Scientist: The target is an SKP1 component from Macleaya cordata.

Target sequence: MSTVEKKVIIILKSYDGETFEVDEAIALESETIKQMIEDGCPDDGILLPNVTGNILAKVIEYCKKHVEMSSKLEDDEEKENLKKWDADFVKMID

Starting minibinder sequence: SKIRQIGLMYVLNAANAPEFLEKARQGKISRKTVRLYIRNLRRQIRYVRRALREERDEFTEEEIKEAENMLKEFEKLLKEAEEVDRRLAQ

The predicted pose of the binder on its target:
């Protein structure tokens, strides 16, 4: 039952010790994380060496939203939500 | 879009960088971890340089300026990280 569909889960670790389990499709939305996966994915996870758990959580939410939106671009509410996420994400950078 | 990827690269590689590099200077970050950071920065720099050279028409003029600013920051951080790595080699 739970083993019928095998999704690839990527374990991401922040430098301050938080761990996140993320579907591979979501992780691959980031070129940085994609390159680290291609280098080899350790069983205990991929360390993002300068990233706090707070920032990593926001990046994961951003990637998750963009994966969802790529399949639902005709929904006006989803488009507006994506604009809000992009705006919030830019504020986080600065 | 290309600018979106570059912005995400910036968040993932420049966020908290001063604190990370200061801890590395104090010997609180393993050399392996510093080298991982350097590897990430080199890749992002290569990506941004290629995009600005070969895919310039995918950017507005304002986006080019933003990408160039982020590239300068990556280059600065790489220099600092490489200095730390050399000190840790001794």
């Amino acid at each position: 039952m739970s083993t019928v569909e095998k999704k690839v889960i990527i374990i991401l670790k922040s430098y301050d010790g938080e761990t996140f389990e993320v579907d591979e499709a979501i992780a691959l939305e980031s070129e940085t994380i994609k390159q680290m996966i291609e280098d080899g994915c350790p069983d205990d996870g991929i360390l993002l060496p300068n990233v706090t758990g707070n920032i990593l959580a926001k990046v994961i939410e951003y990637c998750k939203k963009h994966v969802e939106m790529s399949s639902k671009l005709e929904d006006d509410e989803e488009k507006e939500n994506l604009k809000k996420w992009d705006a919030d994400f830019v504020k986080m950078i600065d | 879009s290309k600018i979106r990827q570059i912005g995400l690269m910036y968040v993932l590689n420049a966020a908290n960088a001063p604190e990370f590099l200061e801890k590395a200077r104090q010997g609180k970050i393993s050399r392996k971890t510093v080298r991982l950071y350097i590897r990430n920065l080199r890749r992002q720099i290569r990506y941004v340089r290629r995009a600005l050279r070969e895919e310039r028409d995918e950017f507005t003029e304002e986006e080019i300026k933003e990408a160039e600013n982020m590239l300068k920051e990556f280059e600065k951080l790489l220099k600092e990280a490489e200095e730390v790595d050399r000190r840790l080699a001794q």

Colleague: All structures and binding changes discussed here are computational predictions, not experimental observations.

Scientist: Binder Asn16, in helix 1, hydrogen-bonds to target Tyr15. Is there any binding benefit from leucine in its place?

Colleague: None, it's a predicted liability. Leucine rests against target Ile55, but the hydrogen bond goes, as does binder Phe20's contact with Tyr15. This spot probably prefers a polar side chain. The starting design remains the template, the best design so far on which each variant is built.

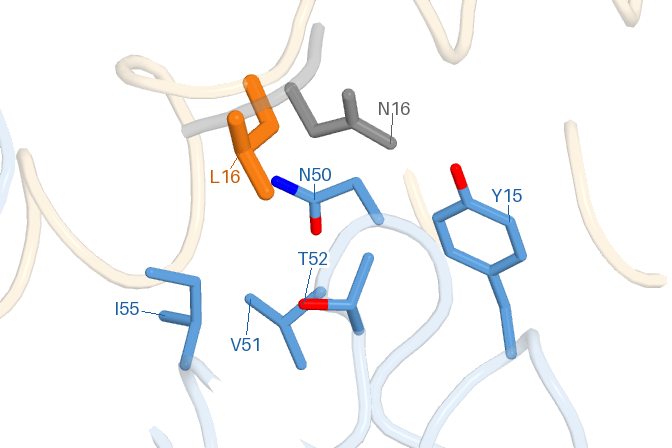
Leucine in place of Asn16 near target Tyr15 and Ile55, with the old side chain gray, the new one orange and target residues blue. In every panel, a dashed line is a polar contact in that particular model; a bond that most other predictions lack is treated as absent in the text.

Scientist: Binder Tyr10, in helix 1, has no lasting target contact. Is isoleucine in its place bad news for binding?

Colleague: Neither good nor bad, by prediction, so the template stays. Isoleucine reaches target Ile93, while binder Asn16 and Glu19 lose their hydrogen bonds to target Tyr15. The changes may cancel out.

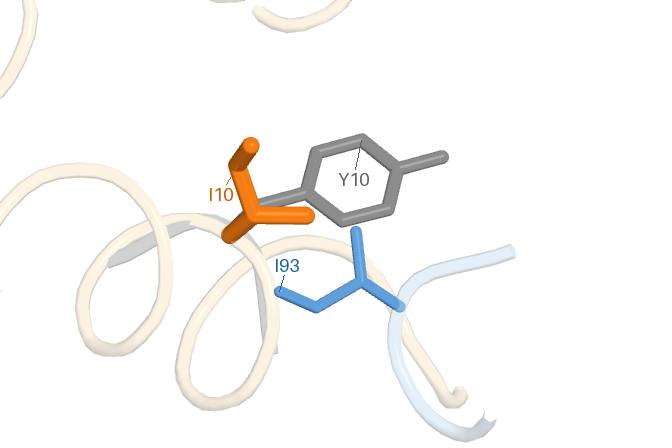
Isoleucine in place of Tyr10, with target Ile93.

Scientist: Binder Thr33, in helix 2, lies against target Pro49. With glutamine in its place, how does binding compare with the template?

Colleague: It's predicted to bind better, and this variant becomes the template. Glutamine keeps the Pro49 contact, hydrogen-bonds to that residue's backbone and reaches target Leu47. Its longer side chain probably brings an amide within reach of the loop. Binder Leu12 also gains contact with target Val51, and binder Ile29 with target Tyr15.

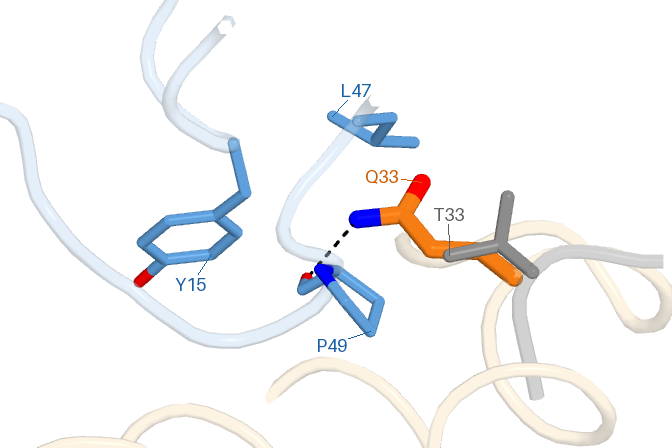
Glutamine in place of Thr33, with target Tyr15, Leu47 and Pro49.

Scientist: Binder Asn13 grazes target Thr32 and Asn50, Glu19 grazes target Tyr15, and Tyr37 rests on target Pro49 and Asn50. Do arginine in place of Asn13, glycine in place of Glu19 and glutamine in place of Tyr37 compromise recognition?

Colleague: Yes, predicted recognition suffers severely, and the template stays. The variant can't be placed reliably on the target, so contacts offer no explanation. Lost aromatic packing or a helix loosened by glycine could contribute.

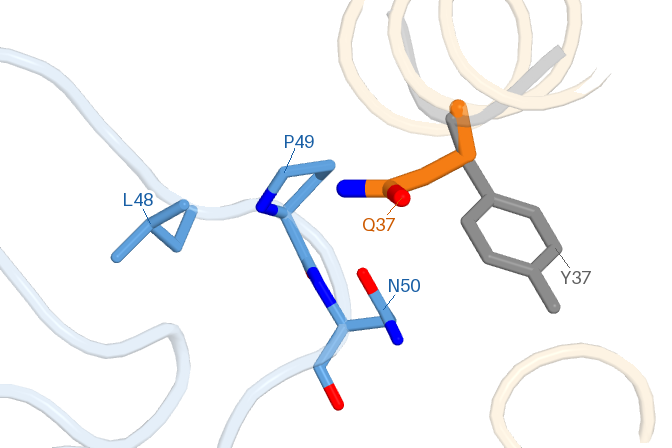
Glutamine in place of Tyr37, overlaid on the template's pose beside target Leu48, Pro49 and Asn50.

Scientist: Binder Gln5 hydrogen-bonds to the target backbone at Glu29 and Glu31, Gln33 does so at Pro49, and Leu36 touches target Met36 and Pro49. Any benefit from phenylalanine in place of Gln5, arginine in place of Gln33 and glutamine in place of Leu36?

Colleague: None, the set is a predicted liability and is dropped. Arginine bonds to the backbone of target Tyr15, but those three backbone bonds and the Met36 contact disappear, probably outweighing the gain.

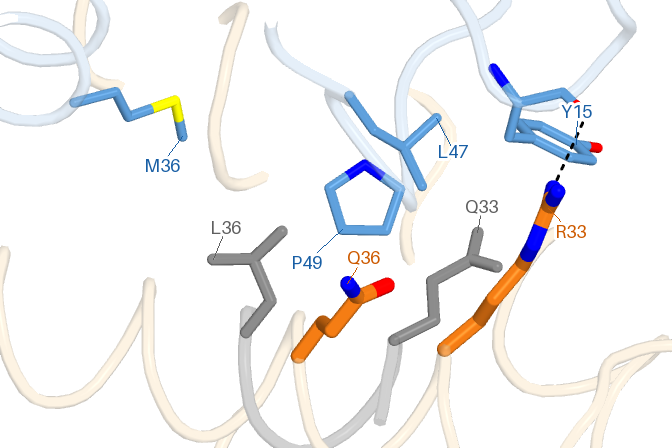
Arginine in place of Gln33 and glutamine in place of Leu36, with target Tyr15, Met36, Leu47 and Pro49.

Scientist: Binder Leu12 nestles against target Thr32, Val51 and Val59, while Arg39 and Arg43 in helix 2 form salt bridges with target Asp39. Is isoleucine in place of Leu12, with leucine in place of both arginines, bad news?

Colleague: Yes, it's bad news for predicted binding, so the template stays. Both salt bridges vanish, and isoleucine misses Val51. Lost charge pairing and altered fit could each matter.

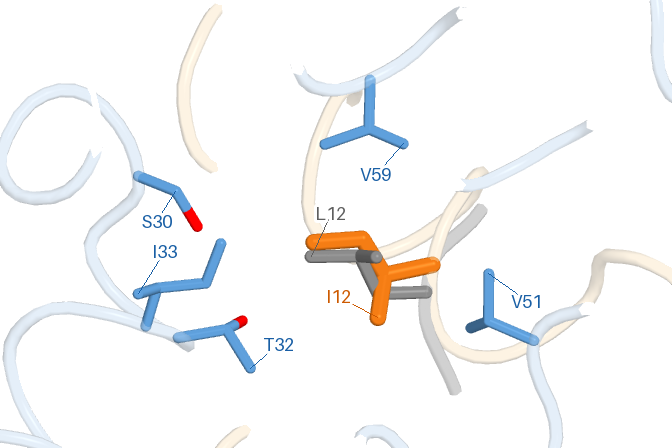
Isoleucine in place of Leu12, with target Thr32, Val51 and Val59.

Scientist: Binder Ile29, in a loop, touches target Tyr15. With serine in its place, phenylalanine in place of Leu12 and aspartate in place of the salt-bridging Arg39, how does the binder compare?

Colleague: It's predicted to bind far worse than the template. Phenylalanine adds contacts with target Ile33 and Leu48, but serine leaves Tyr15, the salt bridge goes, and binder Asn16 loses its hydrogen bonds. The new aspartate may also repel target Asp39.

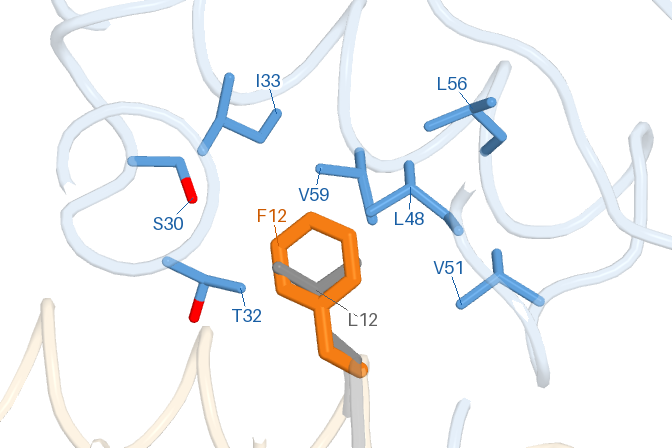
Phenylalanine in place of Leu12, with target Thr32, Ile33, Leu48, Val51 and Val59.

Scientist: Does glutamine in place of binder Asn13, which only brushes target Thr32 and Asn50, compromise recognition?

Colleague: No, predicted recognition is essentially unaffected, and the template keeps asparagine. Residue 13 now hydrogen-bonds to Asn50 through its own backbone, which suggests the extra side-chain length adds little.

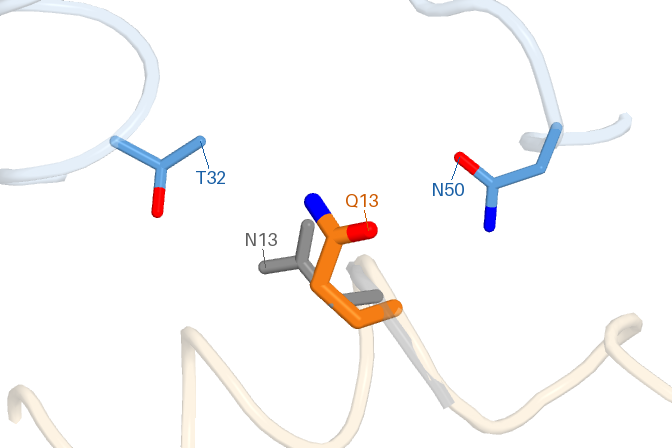
Glutamine in place of Asn13, with target Thr32 and Asn50.

Scientist: In this template, binder Asn16 bonds to target Tyr15 and the backbone of target Asn50. Any benefit from aspartate in its place?

Colleague: No benefit and no harm are predicted, so it isn't kept. Aspartate instead bonds to the side chain and backbone of target Thr52 and touches target Ile55. Unlike leucine, it replaces the lost hydrogen bonds, which may explain the tolerance.

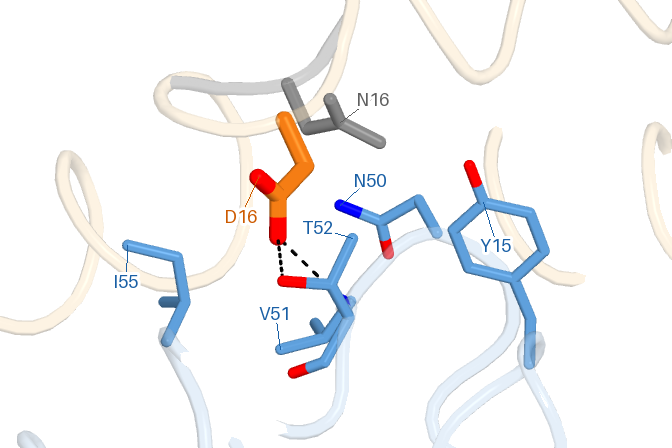
Aspartate in place of Asn16, with target Tyr15, Asn50, Thr52 and Ile55.

Scientist: Around target Tyr15, binder Glu19 makes glancing contact, Lys23 hydrogen-bonds and Ile29 packs. Is isoleucine in place of both Glu19 and Lys23, with tyrosine in place of Ile29, bad news?

Colleague: Yes, very bad news for predicted binding, and the template stays. Tyrosine still meets Tyr15, but the hydrogen bonds to it from binder positions 23 and 16 are gone. Removing polar partners from its surroundings may be part of the cost.

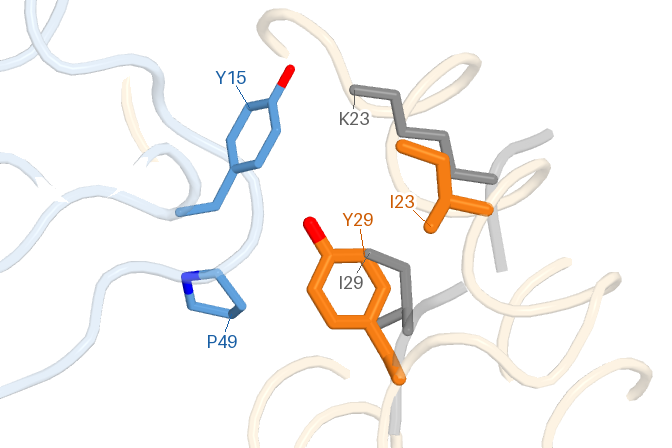
Tyrosine in place of Ile29 and isoleucine in place of Lys23, with target Tyr15 and Pro49.

Scientist: Binder Phe20 sits against target Tyr15, Pro49 and Asn50, Leu36 against target Met36 and Pro49, and Arg43 against target Gln35 and Asp39. How does binding compare with tyrosine in place of Phe20, alanine in place of Leu36 and methionine in place of Arg43?

Colleague: It's predicted to be far worse than the template's. Tyrosine keeps the ring's contacts, but alanine falls short of the target, methionine can't form the salt bridge, and binder Gln33 lets go of Pro49. These helix 2 losses are plausible causes, though none is isolated.

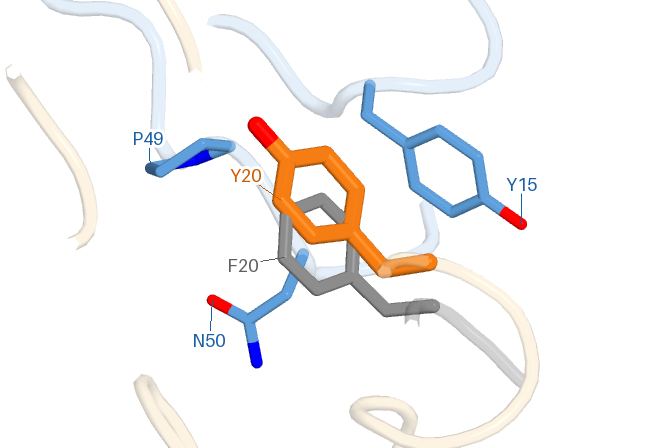
Tyrosine in place of Phe20, with target Tyr15, Pro49 and Asn50.

Scientist: Binder Leu77, in helix 3, makes no consistent target contact. Does phenylalanine in its place compromise recognition?

Colleague: No, computed recognition is about the same, and leucine stays. Phenylalanine doesn't engage the target either. Binder Asn16 loses its bond to target Tyr15, suggesting that this bond alone is dispensable.

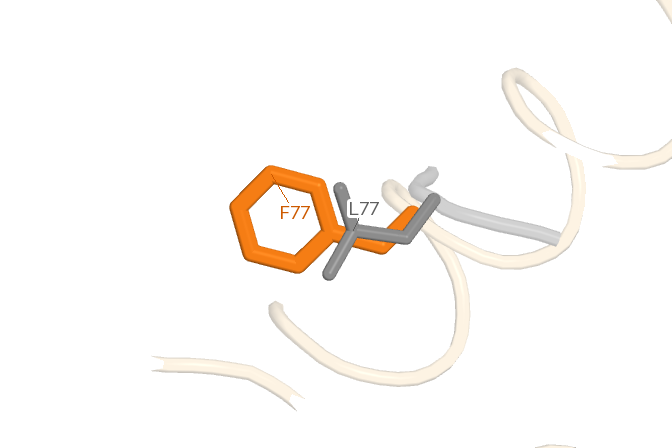
Phenylalanine in place of Leu77, with no target residue near enough to show.

Scientist: Is arginine in place of binder Lys23, the helix 1 residue hydrogen-bonded to target Tyr15, bad news?

Colleague: Yes, predicted binding weakens, so lysine stays. Arginine leans on Tyr15 without the hydrogen bond. Binder Phe20 loses Tyr15, while Gln33 loses its bond and Tyr37 its contact with target Pro49. Despite the same charge, the broader tip seems to disturb neighboring contacts.

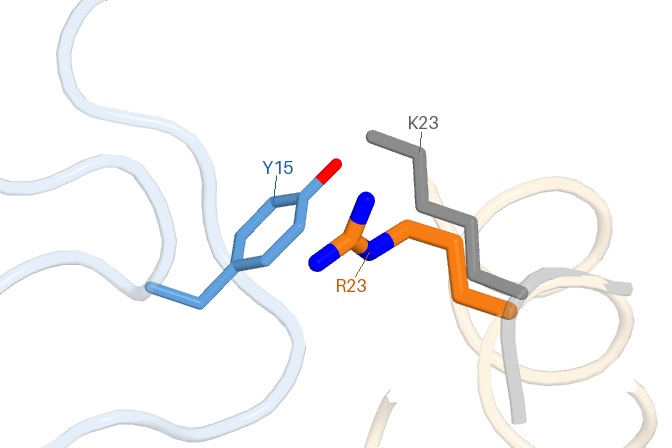
Arginine in place of Lys23, with target Tyr15.

Scientist: Binder Tyr47 rests on target Glu31, Leu12 reaches target Val51, and Leu36 reaches target Met36. With alanine in place of Tyr47, isoleucine in place of Leu12 and lysine in place of Leu36, how does the binder compare?

Colleague: It's predicted to bind worse than the template. All three of those contacts go, although isoleucine picks up target Ile33. Both isoleucine variants miss Val51, so branching near the backbone may fit poorly, but each carries other substitutions.

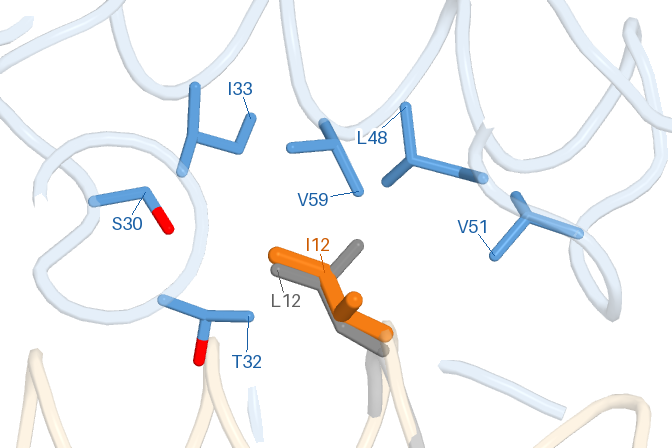
Isoleucine in place of Leu12, with target Thr32, Ile33, Val51 and Val59.

Scientist: Binder Asn13 skims target Thr32 and Asn50, Asn40 skims target Thr32, Met36 and Pro49, and Gln44 hydrogen-bonds to target Thr32 and Gln35. Do glutamine in place of Asn13, aspartate in place of Asn40 and alanine in place of Gln44 compromise recognition?

Colleague: No, predicted recognition improves, and this becomes the template. Gln13 and Asp40 make only marginal contact, and alanine gives up the hydrogen bonds. Elsewhere, binder Ala15 meets target Ile55, and Asn16 meets target Thr52. The contacts don't clearly explain the gain. Gln13 alone is neutral, which points to the helix 2 substitutions or the combination.

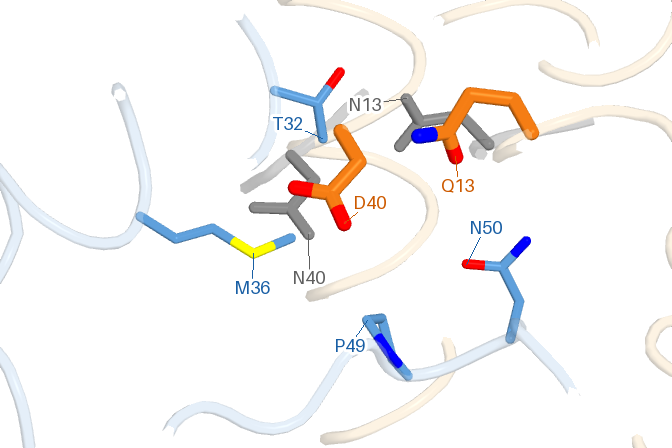
Aspartate in place of Asn40 and glutamine in place of Asn13, with target Thr32, Met36, Pro49 and Asn50.

Scientist: Binder Arg4 lies against target Tyr62, His66 and Asp86, Gln5 bonds to the target backbone, and Gln13 is peripheral. Any benefit from serine in place of Arg4, phenylalanine in place of Gln5 and asparagine in place of Gln13?

Colleague: None, they're a large predicted liability and are dropped. No trustworthy arrangement of the complex emerges. Both variants with Phe5 fare poorly, perhaps because its ring can't make glutamine's hydrogen bonds, but neither isolates it.

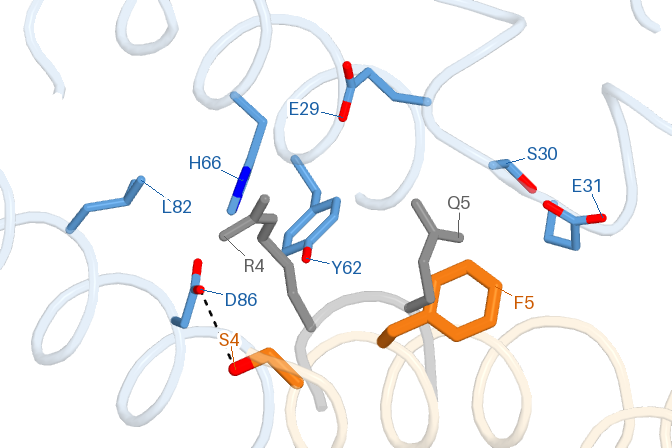
Serine in place of Arg4 and phenylalanine in place of Gln5, with target Glu29, Glu31, Tyr62, His66 and Asp86.

Scientist: Binder Gln33 bonds to target Pro49, and Arg43 meets target Gln35 and Asp39. Are methionine in place of Gln33, lysine in place of Arg43 and glutamate in place of the peripheral Gln13 bad news?

Colleague: Yes, modelled binding is worse, so the template stays. Methionine touches target Tyr15, Leu47 and Pro49 but loses the hydrogen bond. Lysine pairs with Asp39 yet misses Gln35, and binder Arg39 loses its salt bridge. These losses probably outweigh Glu13's new backbone bond to target Asn50.

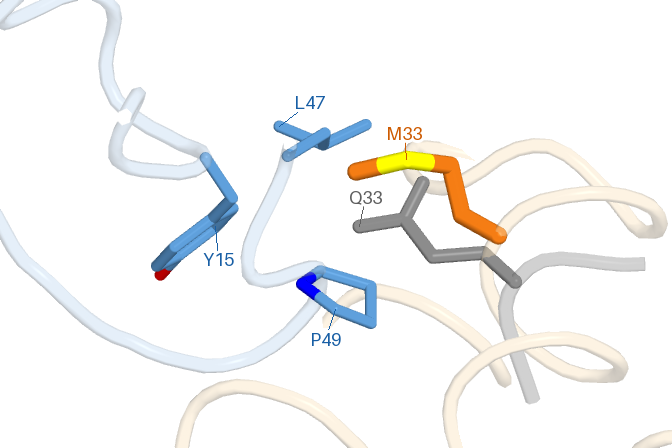
Methionine in place of Gln33, with target Tyr15, Leu47 and Pro49.

Scientist: Binder Leu8, in helix 1, sits among target Ser30, Val59, Tyr62 and Phe89. With glutamine in its place, isoleucine in place of the peripheral Gln13 and lysine in place of the salt-bridging Arg43, how does the binder compare?

Colleague: It's predicted to bind far worse than the template. Glutamine bonds to Ser30 but loses Phe89, while lysine keeps the contacts of Arg43. Putting a polar amide in a largely hydrophobic pocket is a likely cost, though the other substitutions may contribute.

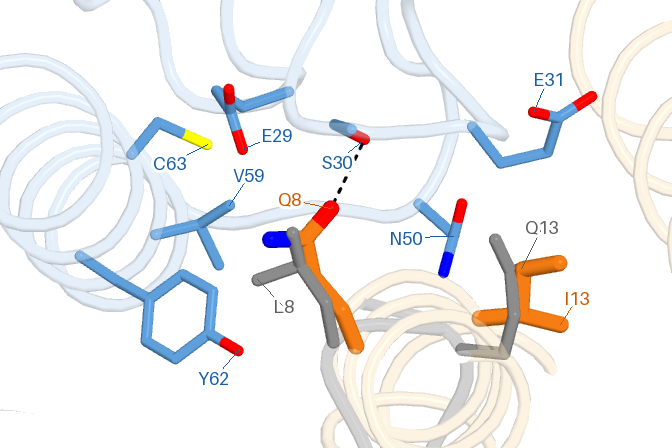
Glutamine in place of Leu8 and isoleucine in place of Gln13, with target Ser30, Asn50, Val59 and Tyr62.

Scientist: Binder Ser1 has no stable target contact, Arg4 touches target Tyr62, His66 and Asp86, and Gln13 brushes target Thr32 and Asn50. Do glycine in place of Ser1, glutamate in place of Arg4 and methionine in place of Gln13 compromise recognition?

Colleague: No, predicted recognition is about unchanged, and the template stays. Glycine and methionine add little contact. Glutamate loses Tyr62 and His66 and sits near the like-charged Asp86, so the contacts don't readily explain the tolerance.

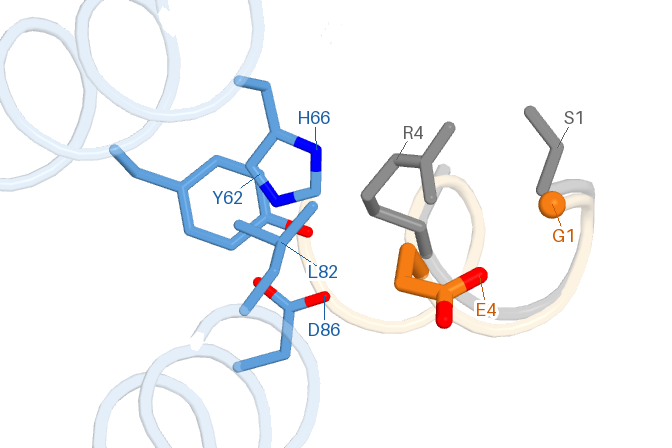
Glutamate in place of Arg4 and glycine in place of Ser1, with target Tyr62, His66 and Asp86.

Scientist: Which design is best overall?

Colleague: The one with glutamine in place of both Asn13 and Thr33, aspartate in place of Asn40 and alanine in place of Gln44. It's predicted to bind far better than the start, with a confidently modelled interface.

Final sequence: SKIRQIGLMYVLQAANAPEFLEKARQGKISRKQVRLYIRDLRRAIRYVRRALREERDEFTEEEIKEAENMLKEFEKLLKEAEEVDRRLAQ

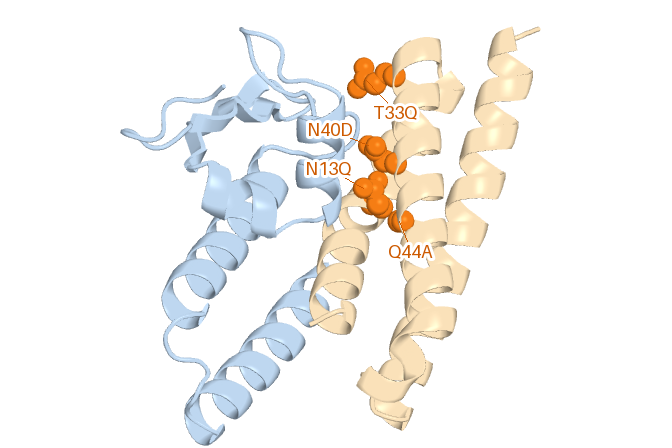
The final complex, with the target pale blue, the binder pale orange and side chains that differ from the start as orange spheres.

Scientist: What does this target want from a binder?

Colleague: Along binder helix 1, the predictions favor hydrophobic Leu8, Val11 and Leu12 against the patch formed by target Val51, Val59, Tyr62, Phe89 and Ile93, with Gln5 bonding to the target backbone. At the target loops around Tyr15 and Pro49, they favor binder asparagine or aspartate at 16, an aromatic ring at 20, lysine at 23 and glutamine at 33. On helix 2, they favor Leu36, Tyr37 and Tyr47 for packing, Arg39 and Arg43 facing target Asp39, and Asp40 with Ala44 in the company of Gln13.

Single substitutions argue against leucine at binder position 16 and arginine at 23. Combined ones argue, less certainly, against phenylalanine at 5, a polar residue at 8, reshaping Leu12, replacing Leu36 or removing the positive charges opposite target Asp39.